Client: The target is a Rap1a immunity protein domain-containing protein: MRSVLIAAIATAGITGAAQADNYKAMDLMSPCQEADNSARWGEAAETECEQYINGFVAALKATGNAGAGSMICPPEQNTPDEVRWAFMRWVHQDFSPRREMHASEALMETMKEAFPCN

The starting nanobody, numbered sequentially along its chain: QVQLQESGGGLVQAGGSLRLSCAASGNTSSIFFMGWYRQAPGKEREFVAGIFDDGSTFYADSVKGRFTISRDNAKNTVYLQMNSLKPEDTAVYYCAVRTMGRGSSERGYTYWGQGTQVTVSS

The predicted pose of the binder on its target:
């Protein structure tokens, strides 16, 4: 019973996870740098950028890796926009190797540098 | 607050060049991004080029190879060198700067210039 459920869920999740595992910082950089908070042409890019970032931040919080008493205190206002700007800055500071990182790893380093808890 | 003053727009024939400037004044110490956006009549504003405080740059695909962004940190000024201009580049060009927030509770802000007209005739 558990094996059958895992196989069905894993097939759908594996498909989604495989796409996410191949999602590099340069792949996230493209929609994030083309996003303009209110630009019509950038609406799909803004959605891709912000949803990825929102999911990432939510996962940090849900796993106890963000907030008071942890290393990372995410921005409290305009969270996806603040993280987007910090992410673009971080990747550009050493673009050649950083663009090849997985997007979630680049975001983790971004959060540590830009949003440490004190 | 940050105040922005754009200059360098004008009328030019296709194939020509223009250089835009944008000087930032006021509380400029937290600026980490300076860039250019443009808005053609009846169109939405679009990103053109940006430069970060470490000198790294990025460009919209439509302007790569023709436009070059640069900054003079001592003057808090960003420049856009526009070469091989096309009628499609006709727009109002806006300077934008982004300030850095502090920690989780203080956000950054984007400040906009008033715009400078660029018109490219065929």
């Amino acid at each position: 019973m558990r094996s059958v459920l895992i196989a069905a869920i894993a097939t759908a999740g594996i498909t989604g996870a495989a796409q996410a595992d191949n999602y590099k910082a340069m792949d996230l950089m493209s929609p994030c740098q083309e996003a303009d908070n209110s630009a019509r042409w950038g609406e799909a890019a803004e959605t891709e950028c912000e949803q990825y970032i929102n999911g990432f931040v939510a996962a940090l919080k849900a796993t106890g890796n963000a907030g008071a008493g942890s290393m990372i205190c995410p921005p409290e206002q305009n969270t996806p926009d603040e993280v987007r700007w910090a992410f673009m800055r971080w990747v550009h500071q050493d673009f050649s190797p950083r663009r090849e990182m997985h997007a979630s790893e680049a975001l983790m380093e971004t959060m540590k540098e830009a949003f440490p808890c004190n | 607050q940050v105040q922005l003053q754009e200059s360098g727009g004008g009328l030019v024939q296709a194939g020509g060049s223009l250089r835009l400037s944008c000087a930032a004044s006021g509380n400029t110490s937290s600026i980490f991004f300076m860039g250019w956006y443009r808005q053609a009549p009846g169109k939405e504003r679009e990103f053109v080029a940006g430069i970060f405080d470490d000198g790294s740059t990025f460009y919209a695909d439509s302007v790569k190879g023709r436009f070059t962004i640069s900054r003079d940190n001592a003057k808090n000024t960003v420049y856009l060198q526009m070469n091989s201009l096309k009628p499609e580049d006709t727009a109002v060009y806006y300077c934008a700067v982004r300030t850095m927030g502090r920690g989780s509770s203080e956000r950054g802000y984007t400040y906009w210039g008033q715009g400078t007209q660029v018109t490219v005739s065929s």

Every structure here is modeled, so each binding effect is a prediction, not a measurement.

The first mutant pairs D54N with F58Y in CDR2, where D54 touches target Q93 and F58 lies against target Q33 and H92. Is it true that binding would be unaffected?

Consultant: No, predicted binding rises, and this becomes the parent. Y58 keeps the same partners, N54 moves to target R89, and binder M100 picks up target F115. Since the edits come together, neither can take the credit alone.

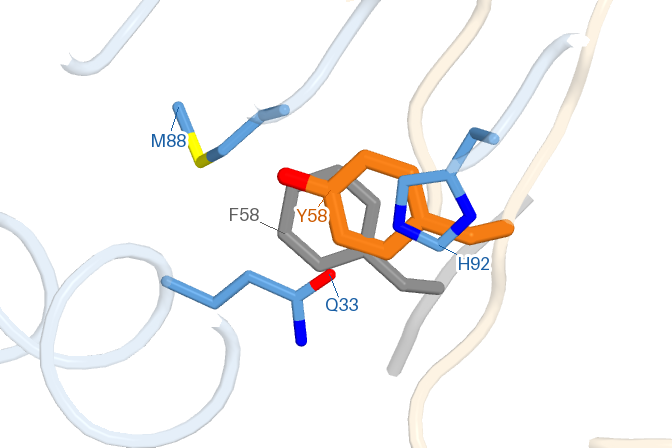
F58Y beside target Q33, M88 and H92, with the old side chain gray, the new one orange and target residues blue. The close-ups each come from a single predicted structure, whose polar contacts are dashed; the text counts only contacts that most of the models share.

Client: In CDR3, M100 rests on target F115. Does M100S enhance binding?

Consultant: No, predicted binding is about the same, so the parent stays. Serine finds no lasting partner, and binder F52 loses target H92. The hydrophobic contact with F115 appears dispensable.

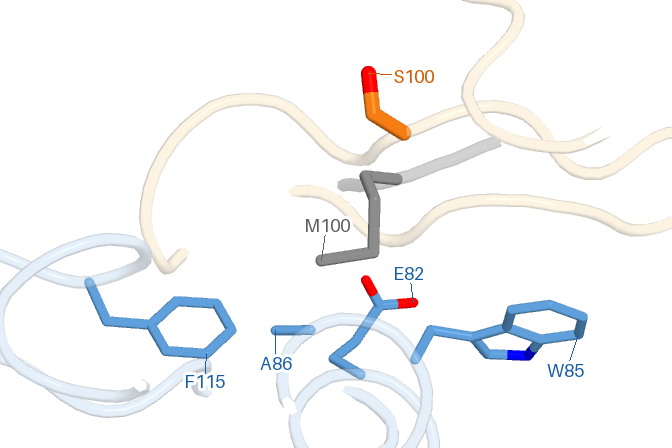
M100S with target E82, W85, A86 and F115.

Client: R107, also in CDR3, lies against target N78. How does R107K compare with the parent?

Consultant: It fares about equally in the predictions and is not kept. Lysine only grazes target Q77, N78 and E82, so arginine's particular fit probably matters little, at least while the charge is preserved.

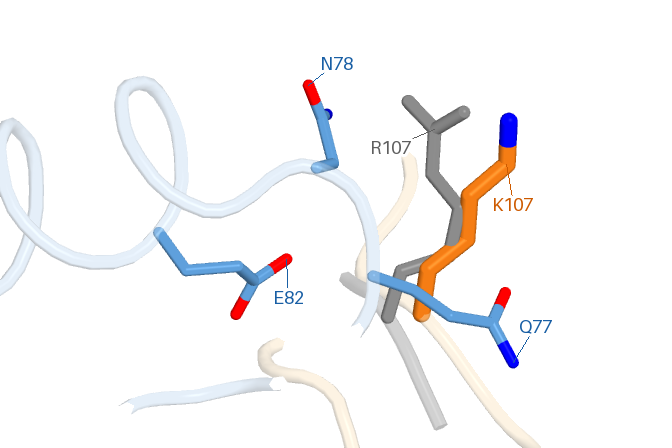
R107K with target Q77, N78 and E82.

Client: D53 in CDR2 forms a salt bridge with target R89. Would you expect D53S to help?

Consultant: No, it should hinder engagement severely, and no reliable bound arrangement emerges. Serine is shorter and uncharged, which suggests that pairing a carboxylate with R89 anchors this loop.

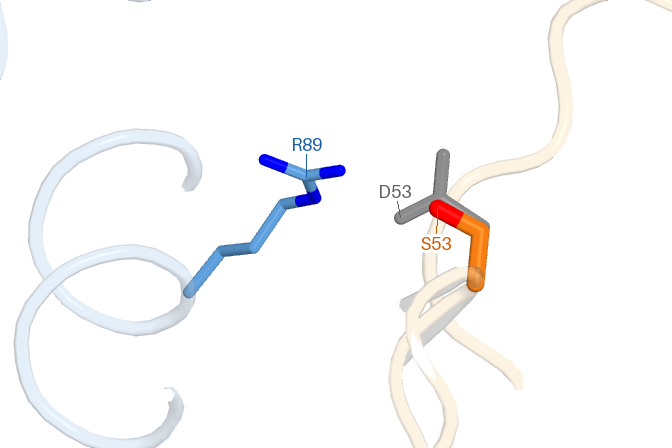
D53S overlaid on the parent's pose, with target R89.

Client: F33 in CDR1 contacts target W85, and M100 contacts target F115. Does F33Y with M100F cost us anything?

Consultant: No, predicted binding holds, though the parent stays. Y33 remains on W85, while F100 lies against target R89. The binder shifts: its F47 gains target E34 but loses a hydrogen bond to N37, and its F52 leaves W85. Gains and losses may roughly cancel.

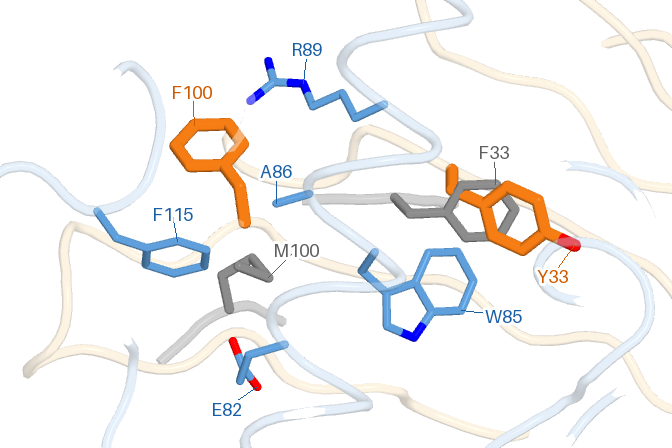
M100F and F33Y with target E82, W85, A86, R89 and F115.

Client: F52 in CDR2 nestles among target W85, M88, R89 and H92. Does F52R lose affinity?

Consultant: Yes, predicted affinity falls sharply, with no convincing placement on the target. The edit probably strips a ring from a largely nonpolar patch while putting positive charge beside R89.

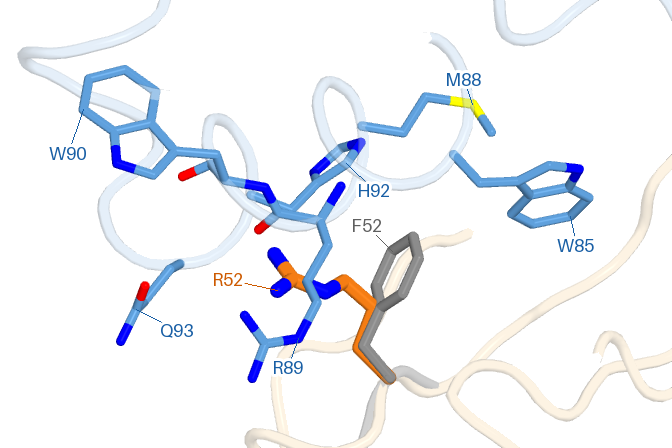
F52R overlaid on the parent's pose, with target W85, M88, R89 and H92.

Client: Is it true that D53W with R107T would leave binding unaffected? D53 pairs with target R89, and R107 touches target N78.

Consultant: No, predicted binding drops steeply, and the complex cannot be modeled with confidence. Losing the salt bridge could be enough, as D53S suggests, so this says little about threonine at 107.

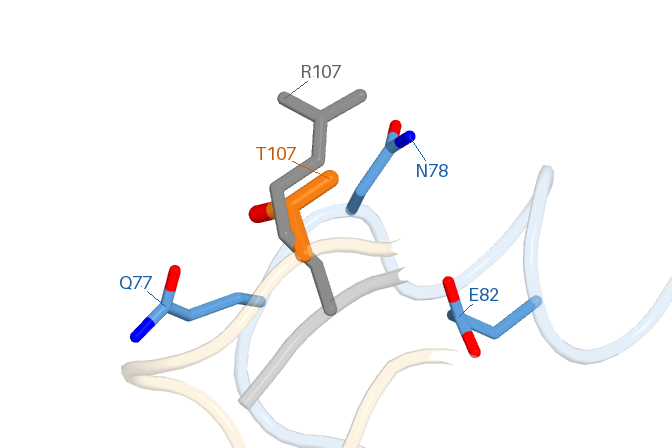
R107T overlaid on the parent's pose, with target Q77, N78 and E82.

Client: N54 sits against target R89. Does N54Y enhance binding?

Consultant: No, it greatly reduces predicted binding and leaves the pose uncertain. A bulky ring may not fit here, or may disturb the loop that presents binder D53 to R89.

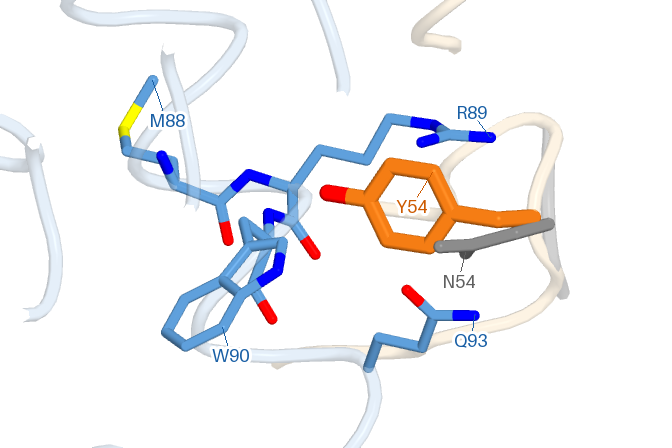
N54Y overlaid on the parent's pose, with target M88, R89, W90 and Q93.

Client: R98 in CDR3 forms salt bridges with target D81 and E82 and lies along W85. How does R98F fare?

Consultant: Far worse in the predictions, with no dependable binding mode. Phenylalanine could in principle meet W85, but it offers the acidic pair neither charge nor hydrogen bonds, which likely explains the loss.

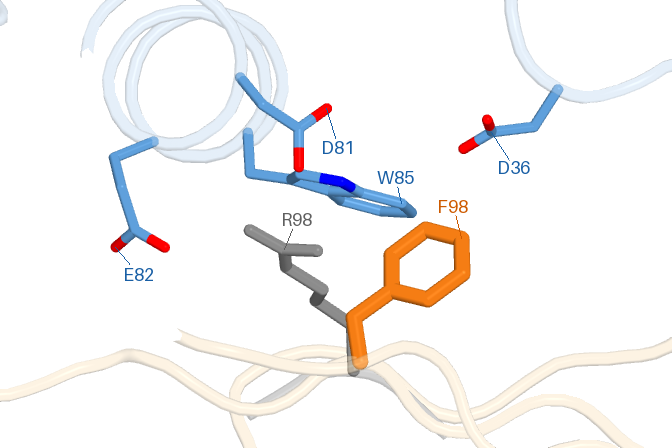
R98F overlaid on the parent's pose, with target D36, D81, E82 and W85.

Client: F33 touches target W85, and the backbone of S105 in CDR3 hydrogen-bonds to target Q77. Would you expect F33Y with S105G to help?

Consultant: No, predicted engagement seems unaffected, and neither edit is kept. Both contacts survive, plausibly because tyrosine retains the ring and a backbone bond needs no side chain. Binder S104 loses its backbone bond to target E76 without evident net cost.

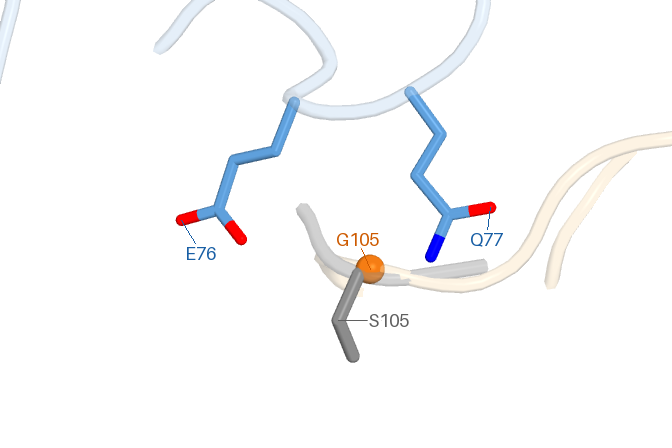
S105G with target E76 and Q77.

Client: In the parent, S104 touches target E76 and bonds to it backbone to backbone. Does S104R cost us anything?

Consultant: No, it gains predicted binding and becomes the parent. R104 keeps those contacts and also reaches target C73, while binder M100 gains target E82. A long, positive side chain probably suits this acidic loop, covering more of it and complementing its charge.

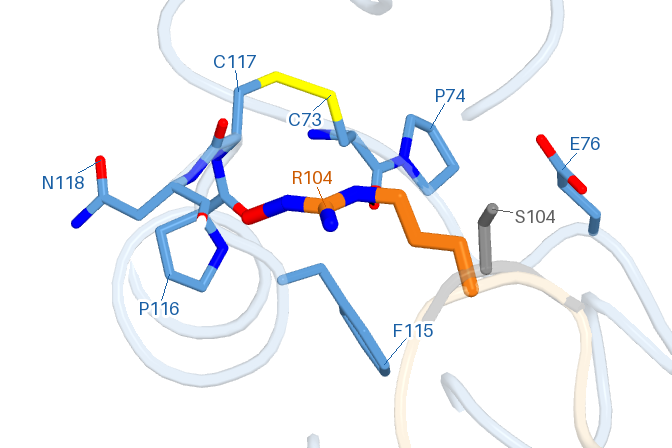
S104R with target C73, P74, E76 and F115.

Client: S56 in CDR2 touches target H92. Does S56D lose affinity?

Consultant: Yes, predicted affinity is much lower. Aspartate still touches H92, but binder F52 leaves target W85, N54 leaves target R89, and framework R45 loses its hydrogen bond to target D36. Despite new contacts elsewhere, a carboxylate here seems to unsettle the central packing.

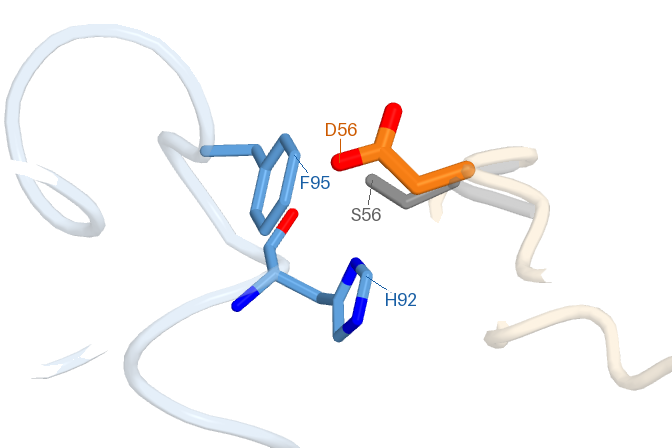
S56D with target H92 and F95, the parent overlaid on the mutant's pose.

Client: R107 lies against target Q77 and N78, and the backbone of G108 hydrogen-bonds to target E82. Is it true that R107E with G108V would leave binding unaffected?

Consultant: No, predicted binding drops heavily and the binder moves. E107 only brushes E82, and V108 meets target W85 in place of the hydrogen bond. Repulsion from the acidic surface, crowding where glycine sat, or both could be responsible.

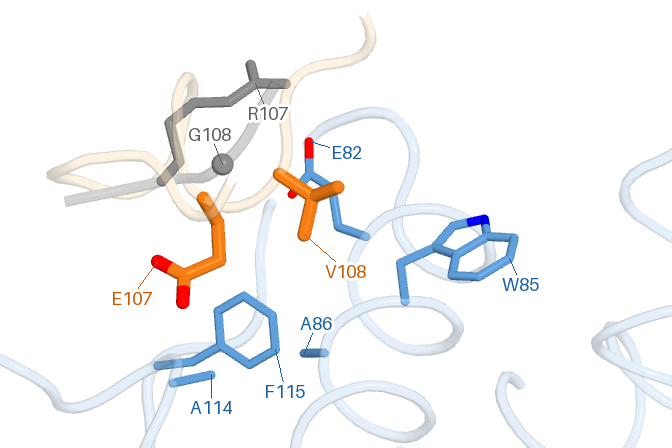
R107E and G108V with target E82, W85 and A86, the parent overlaid on the mutant's pose.

Client: Does R98K enhance binding? R98 still engages target D81, E82 and W85.

Consultant: No, predicted binding is greatly reduced, with no trustworthy pose. Charge alone seems insufficient. Arginine's flat guanidinium group can probably span both acids while the side chain lies against W85, which lysine's compact amine cannot match.

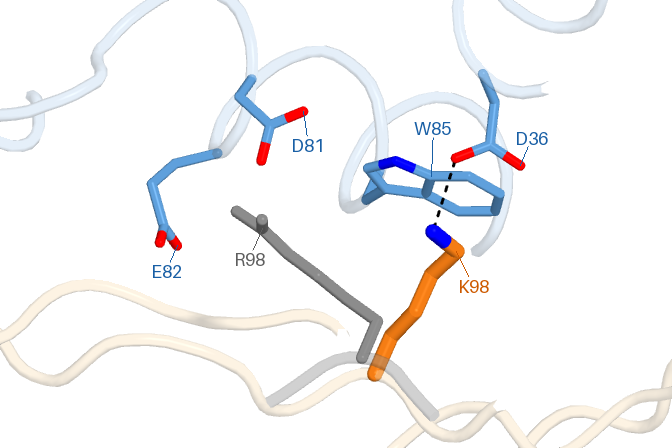
R98K with target D36, D81, E82 and W85.

Client: How does S56Y fare, with tyrosine replacing the serine on target H92?

Consultant: Much worse, by prediction. Y56 touches H92 and reaches target F95, but the binder shifts, pulling its F52 off target W85 and breaking framework hydrogen bonds to target D36 and N37, though another forms to D36. The ring likely gains its contact at the expense of the overall fit.

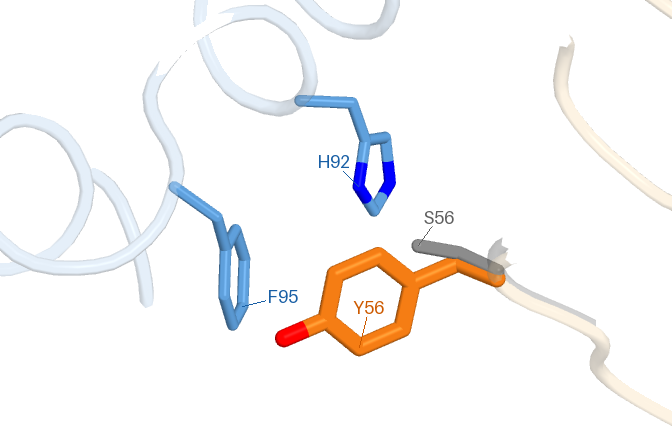
S56Y with target H92 and F95, the parent overlaid on the mutant's pose.

Client: Would you expect S56T, at that same contact with target H92, to help?

Consultant: Yes, it should help, and it becomes the parent. T56 keeps H92 and adds target Q93, while binder F32 gains target A86. Threonine retains the hydroxyl, and its methyl probably improves packing without aspartate's charge or tyrosine's bulk.

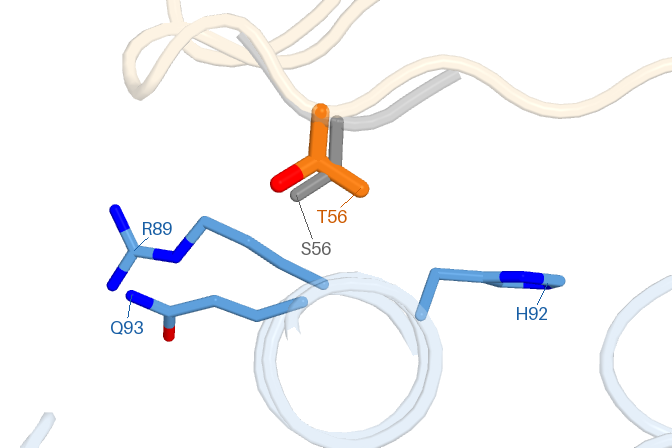
S56T with target R89, H92 and Q93.

Client: F52 now contacts target W85, M88 and R89. Does F52L cost us anything?

Consultant: Yes, much of the predicted binding is lost, and no well-defined complex emerges. Taken with F52R, this suggests the patch needs a broad aromatic face, and hydrophobicity alone is not enough.

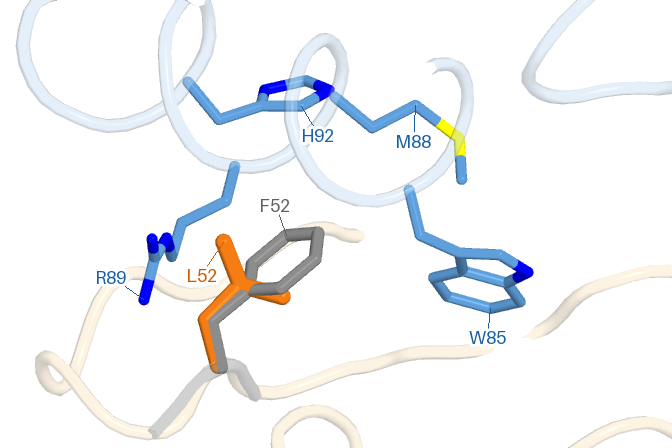
F52L overlaid on the parent's pose, with target W85, M88, R89 and H92.

Client: N54 rests on target R89. Does N54Q lose affinity?

Consultant: Yes, predicted affinity falls a long way. Q54 contacts target Q93 instead, and the binder slides, its F32 leaving target A86 and its Y37 leaving target D36. Together with N54Y, this points to a position that needs a short side chain.

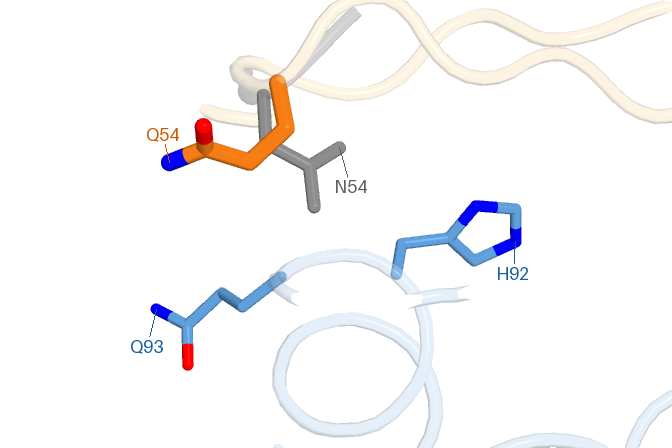
N54Q with target H92 and Q93, the parent overlaid on the mutant's pose.

Client: Y58 lies against target Q33 and H92. Is it true that Y58M would leave binding unaffected?

Consultant: Yes, predicted binding is essentially unaffected, so the parent stays. Methionine keeps both partners and adds target M88, suggesting that a flexible nonpolar chain can replace the ring here.

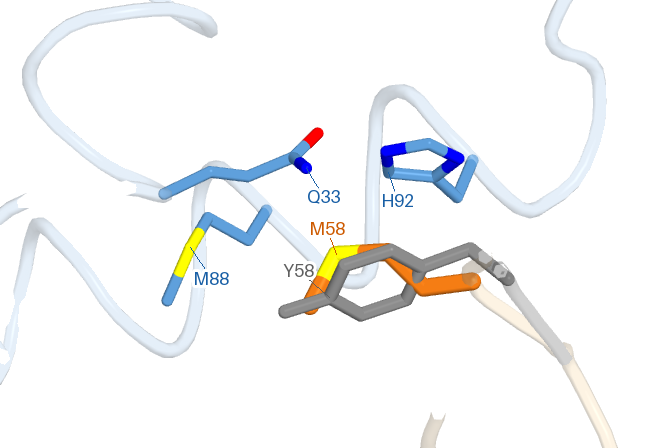
Y58M with target Q33, M88 and H92.

Client: Which design is best overall?

Consultant: The one carrying D54N, S56T, F58Y and S104R, which has a confidently modeled interface and is predicted to bind far better than the start: QVQLQESGGGLVQAGGSLRLSCAASGNTSSIFFMGWYRQAPGKEREFVAGIFDNGTTYYADSVKGRFTISRDNAKNTVYLQMNSLKPEDTAVYYCAVRTMGRGRSERGYTYWGQGTQVTVSS

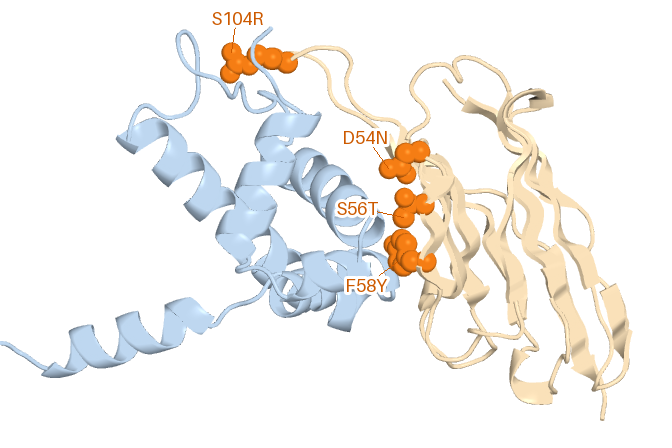
The final complex, with the target pale blue, the binder pale orange and side chains that differ from the start as orange spheres.

Client: What does this target want from a binder?

Consultant: The predictions favor an aromatic ring at binder position 52 against target W85, M88 and R89, flanked by specific charge pairs: binder D53 with target R89, and binder R98 with target D81 and E82. They also favor arginine at 104, which in the final model forms a salt bridge with target E76, a short residue such as asparagine at 54, and small, neutral threonine at 56 against target H92 and Q93. Binder positions 33, 58, 100 and 105 look more forgiving, and 107 accepts lysine.

They argue against removing D53's charge, swapping F52 for leucine or arginine, replacing R98 even with lysine, lengthening 54, putting an acid or a large ring at 56, and combining an acid at 107 with valine at 108.